An aspartate on a strand of the target, with arginines and aromatic side chains nearby, marked the site where the starting nanobody was modelled to bind. The target was a TIGR01244 family phosphatase from Gammaproteobacteria.

Target sequence: MDIRKLDDTLSVSPQVTPADVEQIAKAGFRTLISNRPEGEGADQPATDELADAARKHGLDWVYMPVAPGNITDADIANFRQFLESAAGPALAFCRTGTRCTKLWAFSNAQRGDIDALLRTAGAAGYDLTDQRERMVGLANTR

Starting nanobody: EVQLVESGGGVVQPGGSLRLSCVASRIDVSLYAMAWYRQTPGNQRDWLATISSSGYLKYADSVKGRFTVSRDNAKNTVYLQMNSLRPEDTALYYCRDLSTLYWGQGTLVTVSS

A model of the two together, with the target as the first chain:
Amino acid sequence: MDIRKLDDTLSVSPQVTPADVEQIAKAGFRTLISNRPEGEGADQPATDELADAARKHGLDWVYMPVAPGNITDADIANFRQFLESAAGPALAFCRTGTRCTKLWAFSNAQRGDIDALLRTAGAAGYDLTDQRERMVGLANTR
Amino acid sequence: EVQLVESGGGVVQPGGSLRLSCVASRIDVSLYAMAWYRQTPGNQRDWLATISSSGYLKYADSVKGRFTVSRDNAKNTVYLQMNSLRPEDTALYYCRDLSTLYWGQGTLVTVSS
């Protein structure tokens, strides 16, 4: 289990397993978010199995799939709106954590320092420097 | 499919109180995080309050101390108690299932002298 903190509200991870969920709850997370579409990988745990494990351990389960290589403005808006409402710290996962981290960076582009967002992502192991132009564009829109 | 039906909206004077209800079907509200939002014309829906599946509560600063979210599992219902209402609280109020991201239909609250 490889949890990478981005800020006080969100951490990200590569794919988690049903066995990881108890430890995620004990670490103080209140919400488990999947950004990974069902059936994307052969070794991917079933979404229902993860959802059941999350509920068993008192975590809120959220399925918010985002296609690899195609994060839309609607995906970003939906993720940002959800994070505002989440009670307590959330853990988001996809295959590697990259999509989750992009969603976080894009969601914060309007109110954040873009260079600081890129540095935070890099410190967590996610090089998003090629996304700067998109983040600048998001910062100039609502 | 999940259905969320809000009720309890109406017209109230400033300083008054209302209790909104959100009755759910096809989900068990005890198992999901539930939230309340409101919307004025021409604006995005603003988040107000969340109750997690385990009972943790979170409120927007604009309503903290005046609004209370609660849940009655036996009735499969989420409530929003609104006290000390102000004209700026006039809006269409929605509940939302945060696990599946479904919205209710909305109930109108008007705060007016």
């Amino acid at each position: 289990m490889d949890i990478r903190k981005l800020d006080d509200t969100l951490s990200v991870s590569p794919q988690v397993t049903p066995a990881d969920v108890e430890q995620i709850a004990k670490a103080g997370f209140r919400t488990l978010i999947s950004n990974r579409p069902e059936g994307e990988g052969a070794d991917q745990p079933a979404t229902d199995e993860l959802a059941d494990a999350a509920r068993k351990h008192g975590l809120d389960w959220v399925y918010m799939p985002v296609a690899p290589g195609n994060i839309t403005d609607a995906d970003i808006a939906n993720f940002r709106q959800f994070l505002e409402s989440a009670a307590g710290p959330a853990l988001a996962f996809c295959r590697t954590g990259t999509r989750c981290t992009k969603l976080w960076a894009f969601s914060n582009a309007q109110r954040g320092d873009i260079d600081a967002l890129l540095r935070t992502a890099g410190a967590a192991g996610y090089d998003l420097t090629d996304q700067r132009e998109r983040m600048v564009g998001l910062a100039n829109t609502r | 499919e999940v259905q969320l039906v809000e009720s309890g909206g109406g017209v109230v004077q400033p300083g008054g109180s209302l209790r909104l209800s959100c009755v759910a079907s096809r989900i068990d509200v005890s198992l999901y995080a539930m939230a309340w939002y409101r919307q004025t014309p021409g604006n995005q829906r603003d988040w107000l309050a969340t109750i997690s599946s385990s009972g943790y509560l979170k409120y927007a600063d604009s309503v903290k101390g005046r609004f209370t979210v609660s849940r009655d599992n036996a009735k499969n219902t989420v409530y929003l108690q609104m006290n000390s209402l102000r004209p700026e609280d006039t809006a269409l109020y929605y509940c939302r299932d945060l696990s599946t991201l479904y919205w209710g239909q909305g109930t109108l609250v008007t705060v007016s002298s």

All structures and binding effects described here were predicted by computation, and none was measured. Residues are numbered sequentially along each chain, not by an antibody scheme, and every substitution was in the binder.

The first candidate combined Ser52 to Tyr, Lys58 to Leu, Arg96 to Gly and Ser99 to Tyr. Lys58 had hydrogen-bonded to the target backbone at Glu84 and Ala86, and Ser99 at Trp61, while the other two made only slight contact. Given these substitutions, the candidate was expected to fall far short of the starting design in binding. No reliable pose emerged; lost backbone bonds may have contributed, but no single substitution could be blamed.

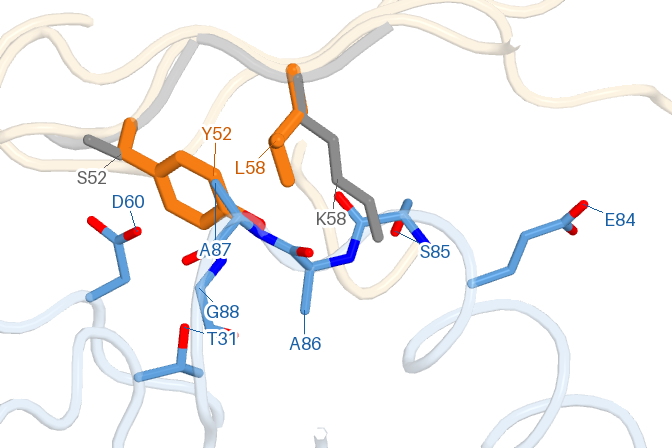
Lys58 to Leu and Ser52 to Tyr on the earlier pose near target Asp60 and Glu84 to Gly88, with old side chains gray, new ones orange and target residues blue. Only one of the repeated predictions is pictured each time, with dashes for its possible hydrogen bonds; some don't hold up in repeat predictions, and the text doesn't count them.

Ser52 to Lys altered a CDR2 residue that grazed target Asp60 and Ala87. With this substitution, the predicted association deteriorated sharply. The binder could not be placed with confidence, suggesting that lysine was too long for the space despite the nearby negative charge.

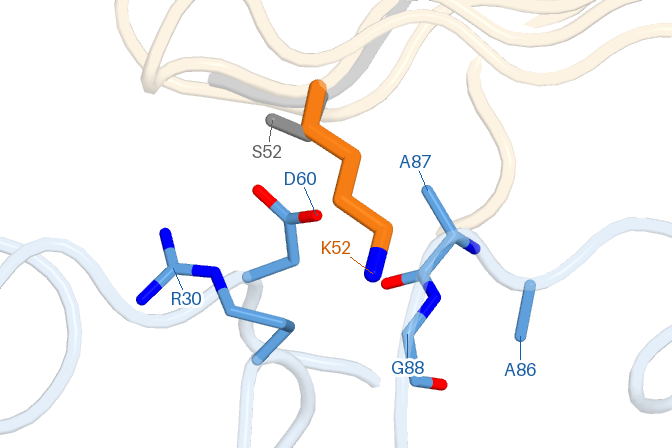
Ser52 to Lys on the earlier pose, near target Arg30, Asp60 and Ala87.

Leu98 to Phe enlarged a CDR3 side chain that rested on target Phe82. Computed affinity turned out higher, and this became the best design so far. The ring contacted target Met64, Gln81, Phe82 and Ser85, probably covering this partly hydrophobic patch more fully. Binder Tyr37 gained a hydrogen bond to the target's Gln81 backbone, while Lys58 lost its bond to Glu84.

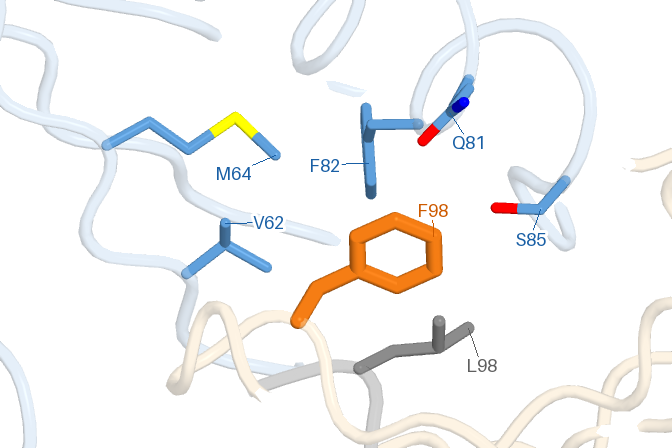
Leu98 to Phe among target Met64, Gln81, Phe82 and Ser85.

Lys58 to Tyr replaced a residue that lay against target Ala86 and Ala87 and bonded to the Ala86 backbone. In the model, it seemed highly unfavorable to binding. No dependable pose was found, perhaps because a rigid ring could not reach the loop backbone as the flexible amine had.

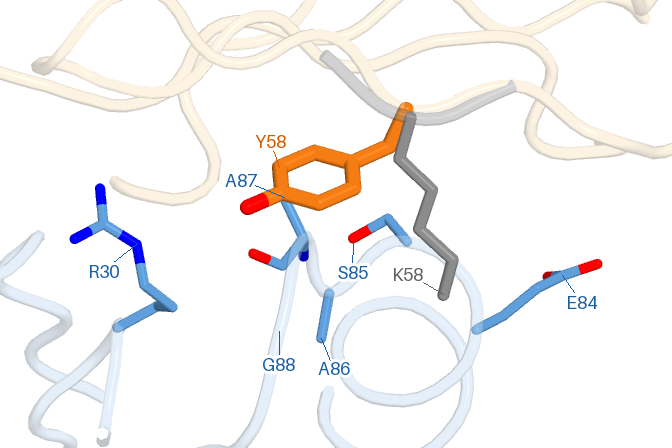
Lys58 to Tyr on the earlier pose, beside target Glu84, Ala86 and Ala87.

Ser52 to Tyr was then tested alone, where serine lightly touched target Arg30 and Asp60. The prediction: a much worse binder. Tyrosine reached target Asp60, Val62 and Phe82, but the pose shifted, and binder Tyr37, Thr50 and Ser53 lost hydrogen bonds. The ring apparently displaced the binder, and new contacts from its Tyr32 did not compensate.

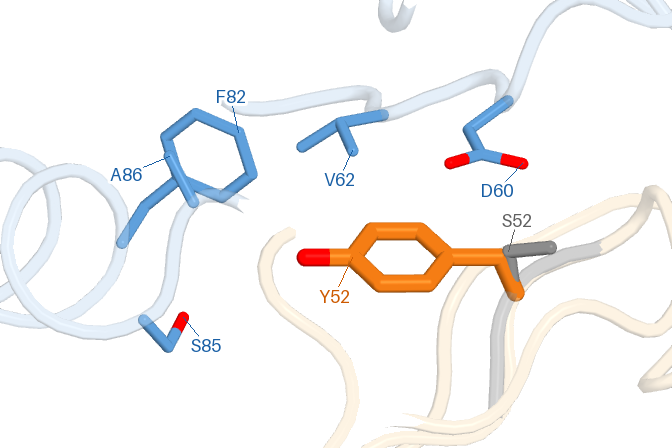
Ser52 to Tyr near target Asp60, Val62 and Phe82, with the old binder laid onto the new pose.

Leu31 to Val was paired with Ser53 to Asn. Leu31 had brushed target Arg55, and Ser53 had bonded to target Asp60 through both backbone and side chain. When the pair was introduced, the modelled complex was weaker. Asn53 merely rested on Asp60, and binder Thr50 lost its bond to target Ser85. These losses plausibly outweighed a new bond from binder Ser52 to Asp60.

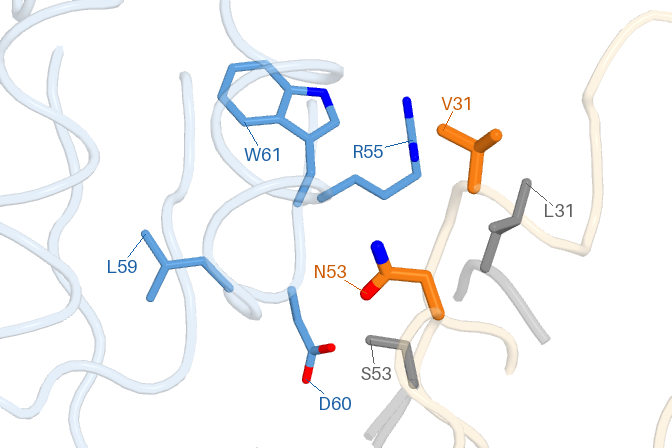
Ser53 to Asn and Leu31 to Val near target Arg55, Asp60 and Trp61.

Ser52 to Thr added a methyl group to the serine skimming target Arg30 and Asp60. This candidate was expected to roughly equal the best design so far in binding, and was not kept. Binder Thr52 and Ser54 both bonded to Asp60, while Lys58 lost its packing against target Ala87. Threonine seemed small enough to fit.

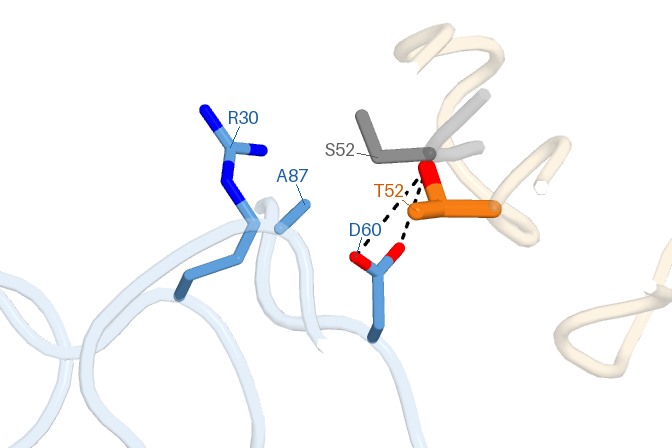
Ser52 to Thr beside target Arg30, Asp60 and Ala87.

The next candidate carried Tyr32 to Thr, Ser53 to Lys, Phe98 to Ile and Leu101 to Asp. On the target, the old residues had respectively grazed Arg55, bonded to Asp60, covered the Phe82 patch and leaned on Asn78. With these substitutions, the computed association deteriorated greatly. No trustworthy pose remained, possibly because so many contacts were disturbed together.

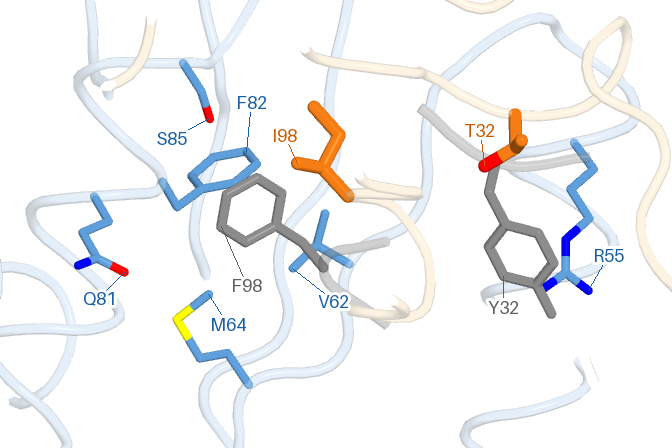
Phe98 to Ile and Tyr32 to Thr, with target Arg55, Met64 and Phe82.

Ser54 to Ala came with the reversion Phe98 to Leu. Ser54 had made marginal contact with target Arg30 and Gly58, and Phe98 had covered the patch around target Phe82. Predicted affinity turned out higher, and both substitutions were carried forward. Ala54 and Leu98 touched the target only lightly; binder Lys58 regained its bond to target Glu84, while Tyr37 and Arg96 lost hydrogen bonds. Ala54 was now the sole difference from the start, which pointed to it as helpful, although the contacts did not explain why.

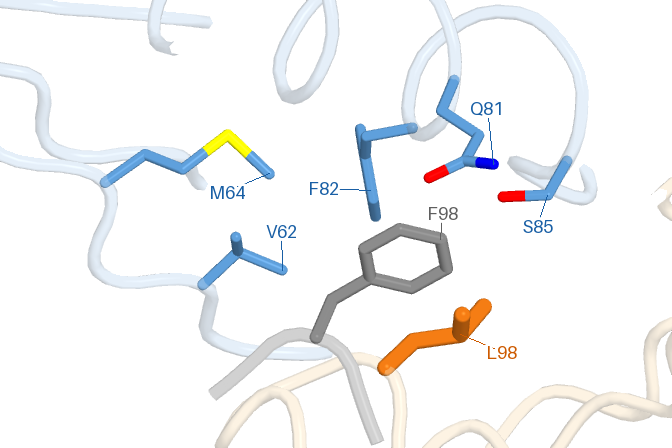
Phe98 to Leu near target Val62, Phe82 and Ser85.

Thr50 to Ile, Ser52 to Gly, Ser53 to Lys and Tyr56 to Arg rewrote much of CDR2. Thr50, Ser53 and Tyr56 had hydrogen-bonded to target Ser85, Asp60 and Arg30 respectively, while Ser52 sat at the edge of Asp60 and Ala87. The set seemed strongly unfavorable to predicted binding. The pose was uncertain; removing hydroxyls and adding positive charge near target Arg30 were both plausible causes.

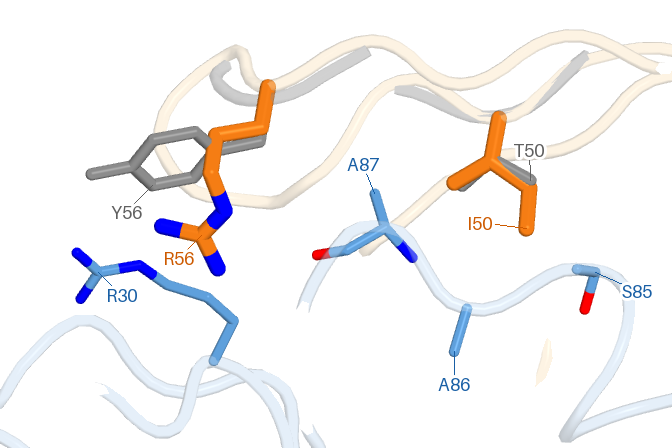
Thr50 to Ile and Tyr56 to Arg on the earlier pose, near target Arg30 and Ser85.

Thr100 to Tyr changed a CDR3 residue with no consistent target contact. The modelled result: a better binder, which became the best design so far. Tyr100 packed against target Tyr63, and binder Ser99 gained a backbone-to-backbone hydrogen bond with that same residue. Binder Arg96 bonded to target Asn78, and Leu98 settled onto target Phe82. The aromatic contact probably helped seat CDR3 along the target strand.

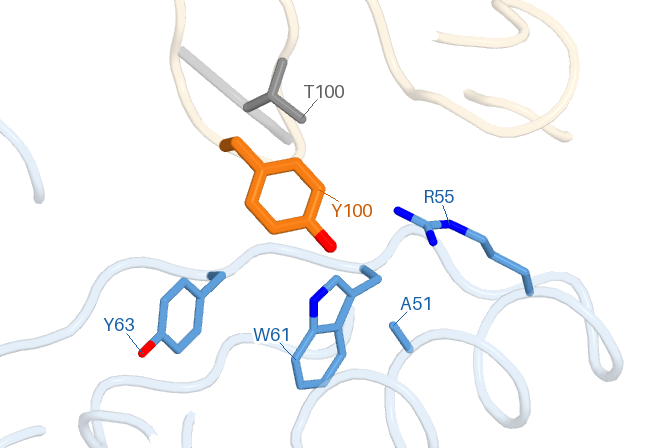
Thr100 to Tyr beside target Trp61 and Tyr63.

Thr50 to Ile, Leu98 to Lys, Tyr100 to Glu and Leu101 to Phe followed. Thr50 had bonded to the target's Ser85 backbone, and the others had rested on target Phe82, Tyr63 and Met64 respectively. When these were introduced, the predicted complex was far weaker. No clear pose was obtained, consistent with the cost of placing charges against aromatic surfaces, though the effects were not separated.

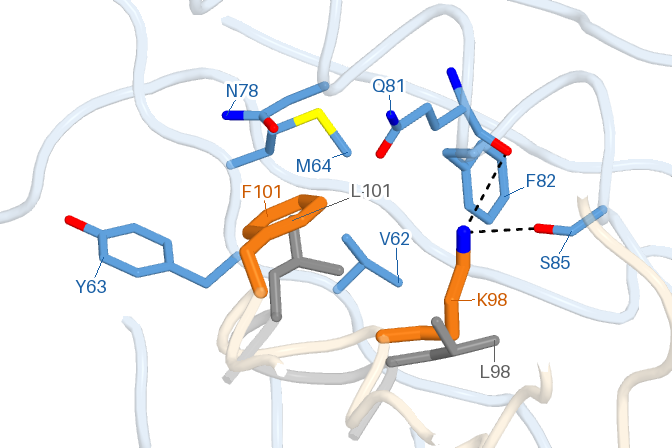
Leu98 to Lys and Leu101 to Phe near target Tyr63, Met64 and Phe82.

Ser53 to Arg replaced the serine whose backbone and hydroxyl both held target Asp60. Given this substitution, binding was expected to fall short of the best design so far. Arg53 kept the backbone bond and reached target Arg55, packing against it and bonding to its backbone. That evidently did not repay the lost hydroxyl bond, perhaps because it brought like charges together.

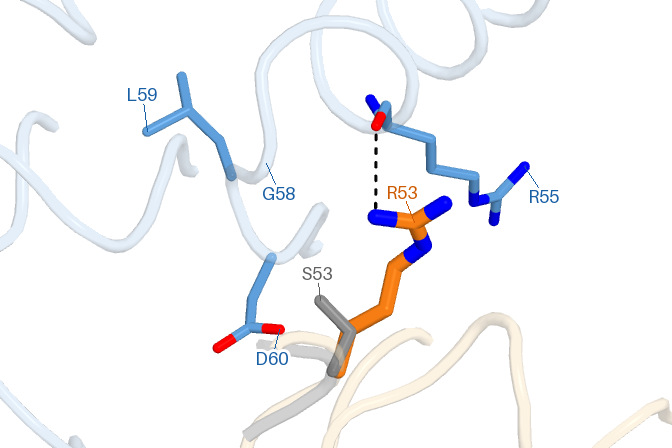
Ser53 to Arg with target Arg55, Gly58 and Asp60.

Ser52 to Arg returned to the serine in faint contact with target Asp60 and Ala87. It appeared very unfavorable to computed binding. Arg52 formed a salt bridge with Asp60 and bonded to the target backbone at Arg30 and Gly58, but lay close to the positive charge of Arg30. Binder Tyr56 lost its packing on Arg30, and Lys58 its bond to target Glu84. Crowding and repulsion likely outweighed the salt bridge.

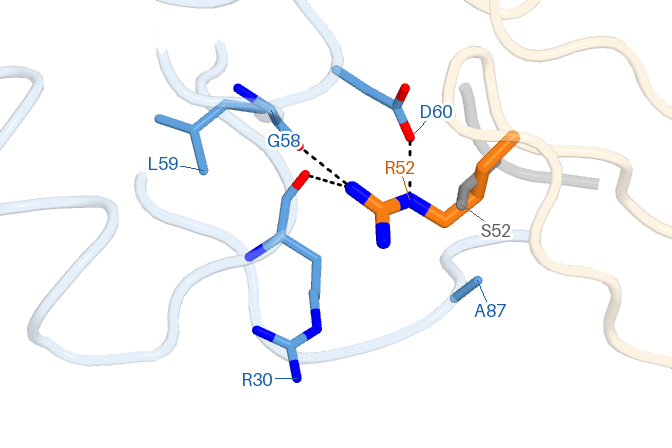
Ser52 to Arg among target Arg30, Gly58 and Asp60.

Another candidate joined Leu31 to Glu, Tyr32 to Asn, Ser53 to His and Leu101 to Gly. On the target, Leu31 had grazed Arg55, Tyr32 had packed against it, Ser53 had bonded to Asp60, and Leu101 had rested on Met64. Predicted affinity turned out higher, and all four were retained. The Glu31 backbone, Asn32 and His53 each hydrogen-bonded to target Arg55. His53 also kept its backbone bond to Asp60, and binder Tyr100 reached target Trp61, while Gly101 made no steady contact. The polar network around Arg55 was a likely cause, but no substitution was isolated.

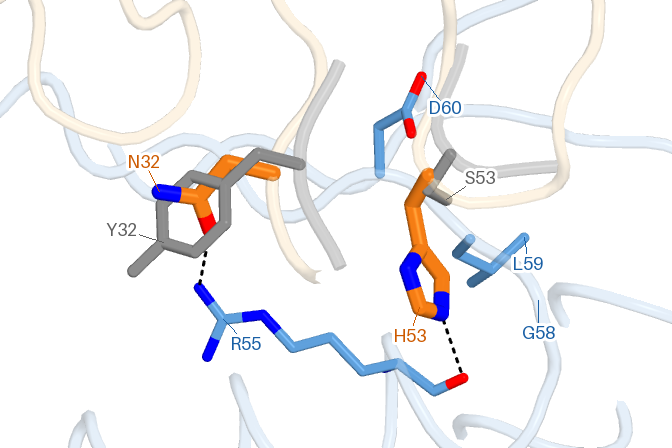
Ser53 to His and Tyr32 to Asn near target Arg55, Gly58 and Asp60.

Tyr56 to Trp exchanged the ring lying against target Arg30. The prediction: essentially no change in binding, and tyrosine stayed. Tryptophan made the same contact, suggesting that either aromatic face suited the arginine.

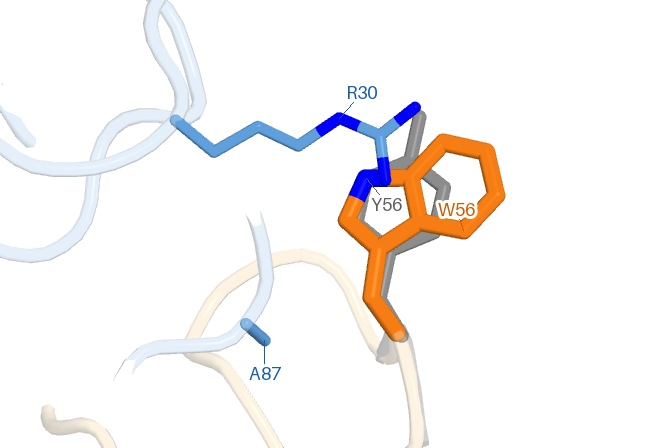
Tyr56 to Trp beside target Arg30 and Ala87.

Ser52 to Thr was combined with Ser99 to Arg. Ser52 had skimmed target Asp60 and Ala87, and Ser99 had bonded to the target backbone at Trp61 and Tyr63. When both were introduced, the modelled complex was much weaker. Arg99 formed salt bridges with target Asp48 and Asp52 but gave up the strand bonds. Binder Glu31, Asn32 and His53 lost their hydrogen bonds to target Arg55, although Glu31 gained a salt bridge there. Since Thr52 alone had been neutral in an earlier design, Arg99 was the likelier cause.

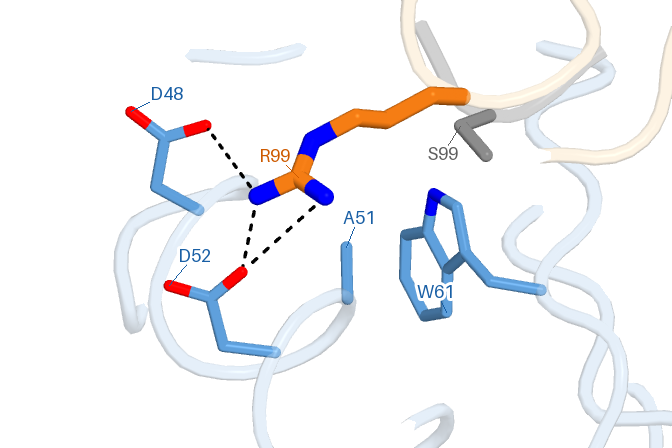
Ser99 to Arg near target Asp48, Asp52 and Trp61, with the old binder laid onto the new pose.

Ser52 to Leu was paired with Tyr100 to Phe. The serine had lightly touched target Asp60 and Ala87, and the tyrosine had lain on target Trp61 and Tyr63. The pair seemed highly unfavorable to predicted binding. Leu52 pressed on Asp60 and Ala87, Phe100 traded Tyr63 for target Ala51, and binder Thr50 and His53 lost bonds to the target backbone. Bulk at position 52 would fit the earlier results, though the missing tyrosine hydroxyl may also have mattered.

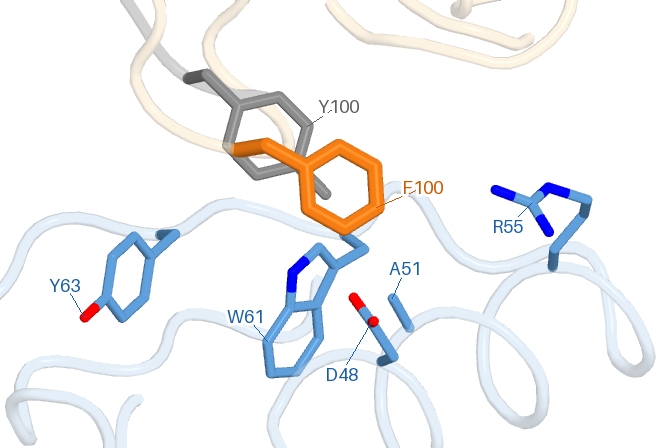
Tyr100 to Phe among target Ala51, Trp61 and Tyr63.

The best design overall carried Leu31 to Glu, Tyr32 to Asn, Ser53 to His, Ser54 to Ala, Thr100 to Tyr and Leu101 to Gly. It was predicted to bind far better than the start, with a confidently modelled interface.

Final sequence: EVQLVESGGGVVQPGGSLRLSCVASRIDVSENAMAWYRQTPGNQRDWLATISHAGYLKYADSVKGRFTVSRDNAKNTVYLQMNSLRPEDTALYYCRDLSYGYWGQGTLVTVSS

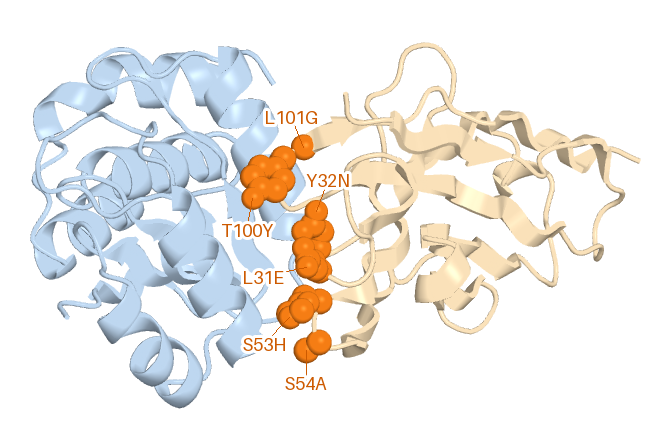
The whole final complex, with the target pale blue, the binder pale orange and side chains that differ from the start as orange spheres.

The predictions favored a binder that followed the target strand from Asp60 to Tyr63, with Ser99 bonding to its backbone, Tyr100 covering Trp61 and Tyr63, and the backbone of residue 53 holding Asp60. Around target Arg55 they favored polar Glu31, Asn32 and His53, supported only as a group together with Gly101. Along the target stretch from Asn78 to Ala87, binder Thr50, Lys58 and Arg96 supplied hydrogen bonds, and framework Tyr37, Trp47 and Trp103 supplied packing. Binder position 98 suited a hydrophobic Leu or Phe against target Phe82, position 56 an aromatic ring against target Arg30, position 54 alanine, and position 52 a small Ser or Thr.

The predictions disfavored long or bulky side chains at binder position 52, tyrosine at 58 and arginine at 53. Less certainly, because they appeared only in combinations, they also disfavored charges at 98 to 100 and isoleucine at 50. New salt bridges did not improve predicted binding when they came at the expense of existing hydrogen bonds to the target backbone.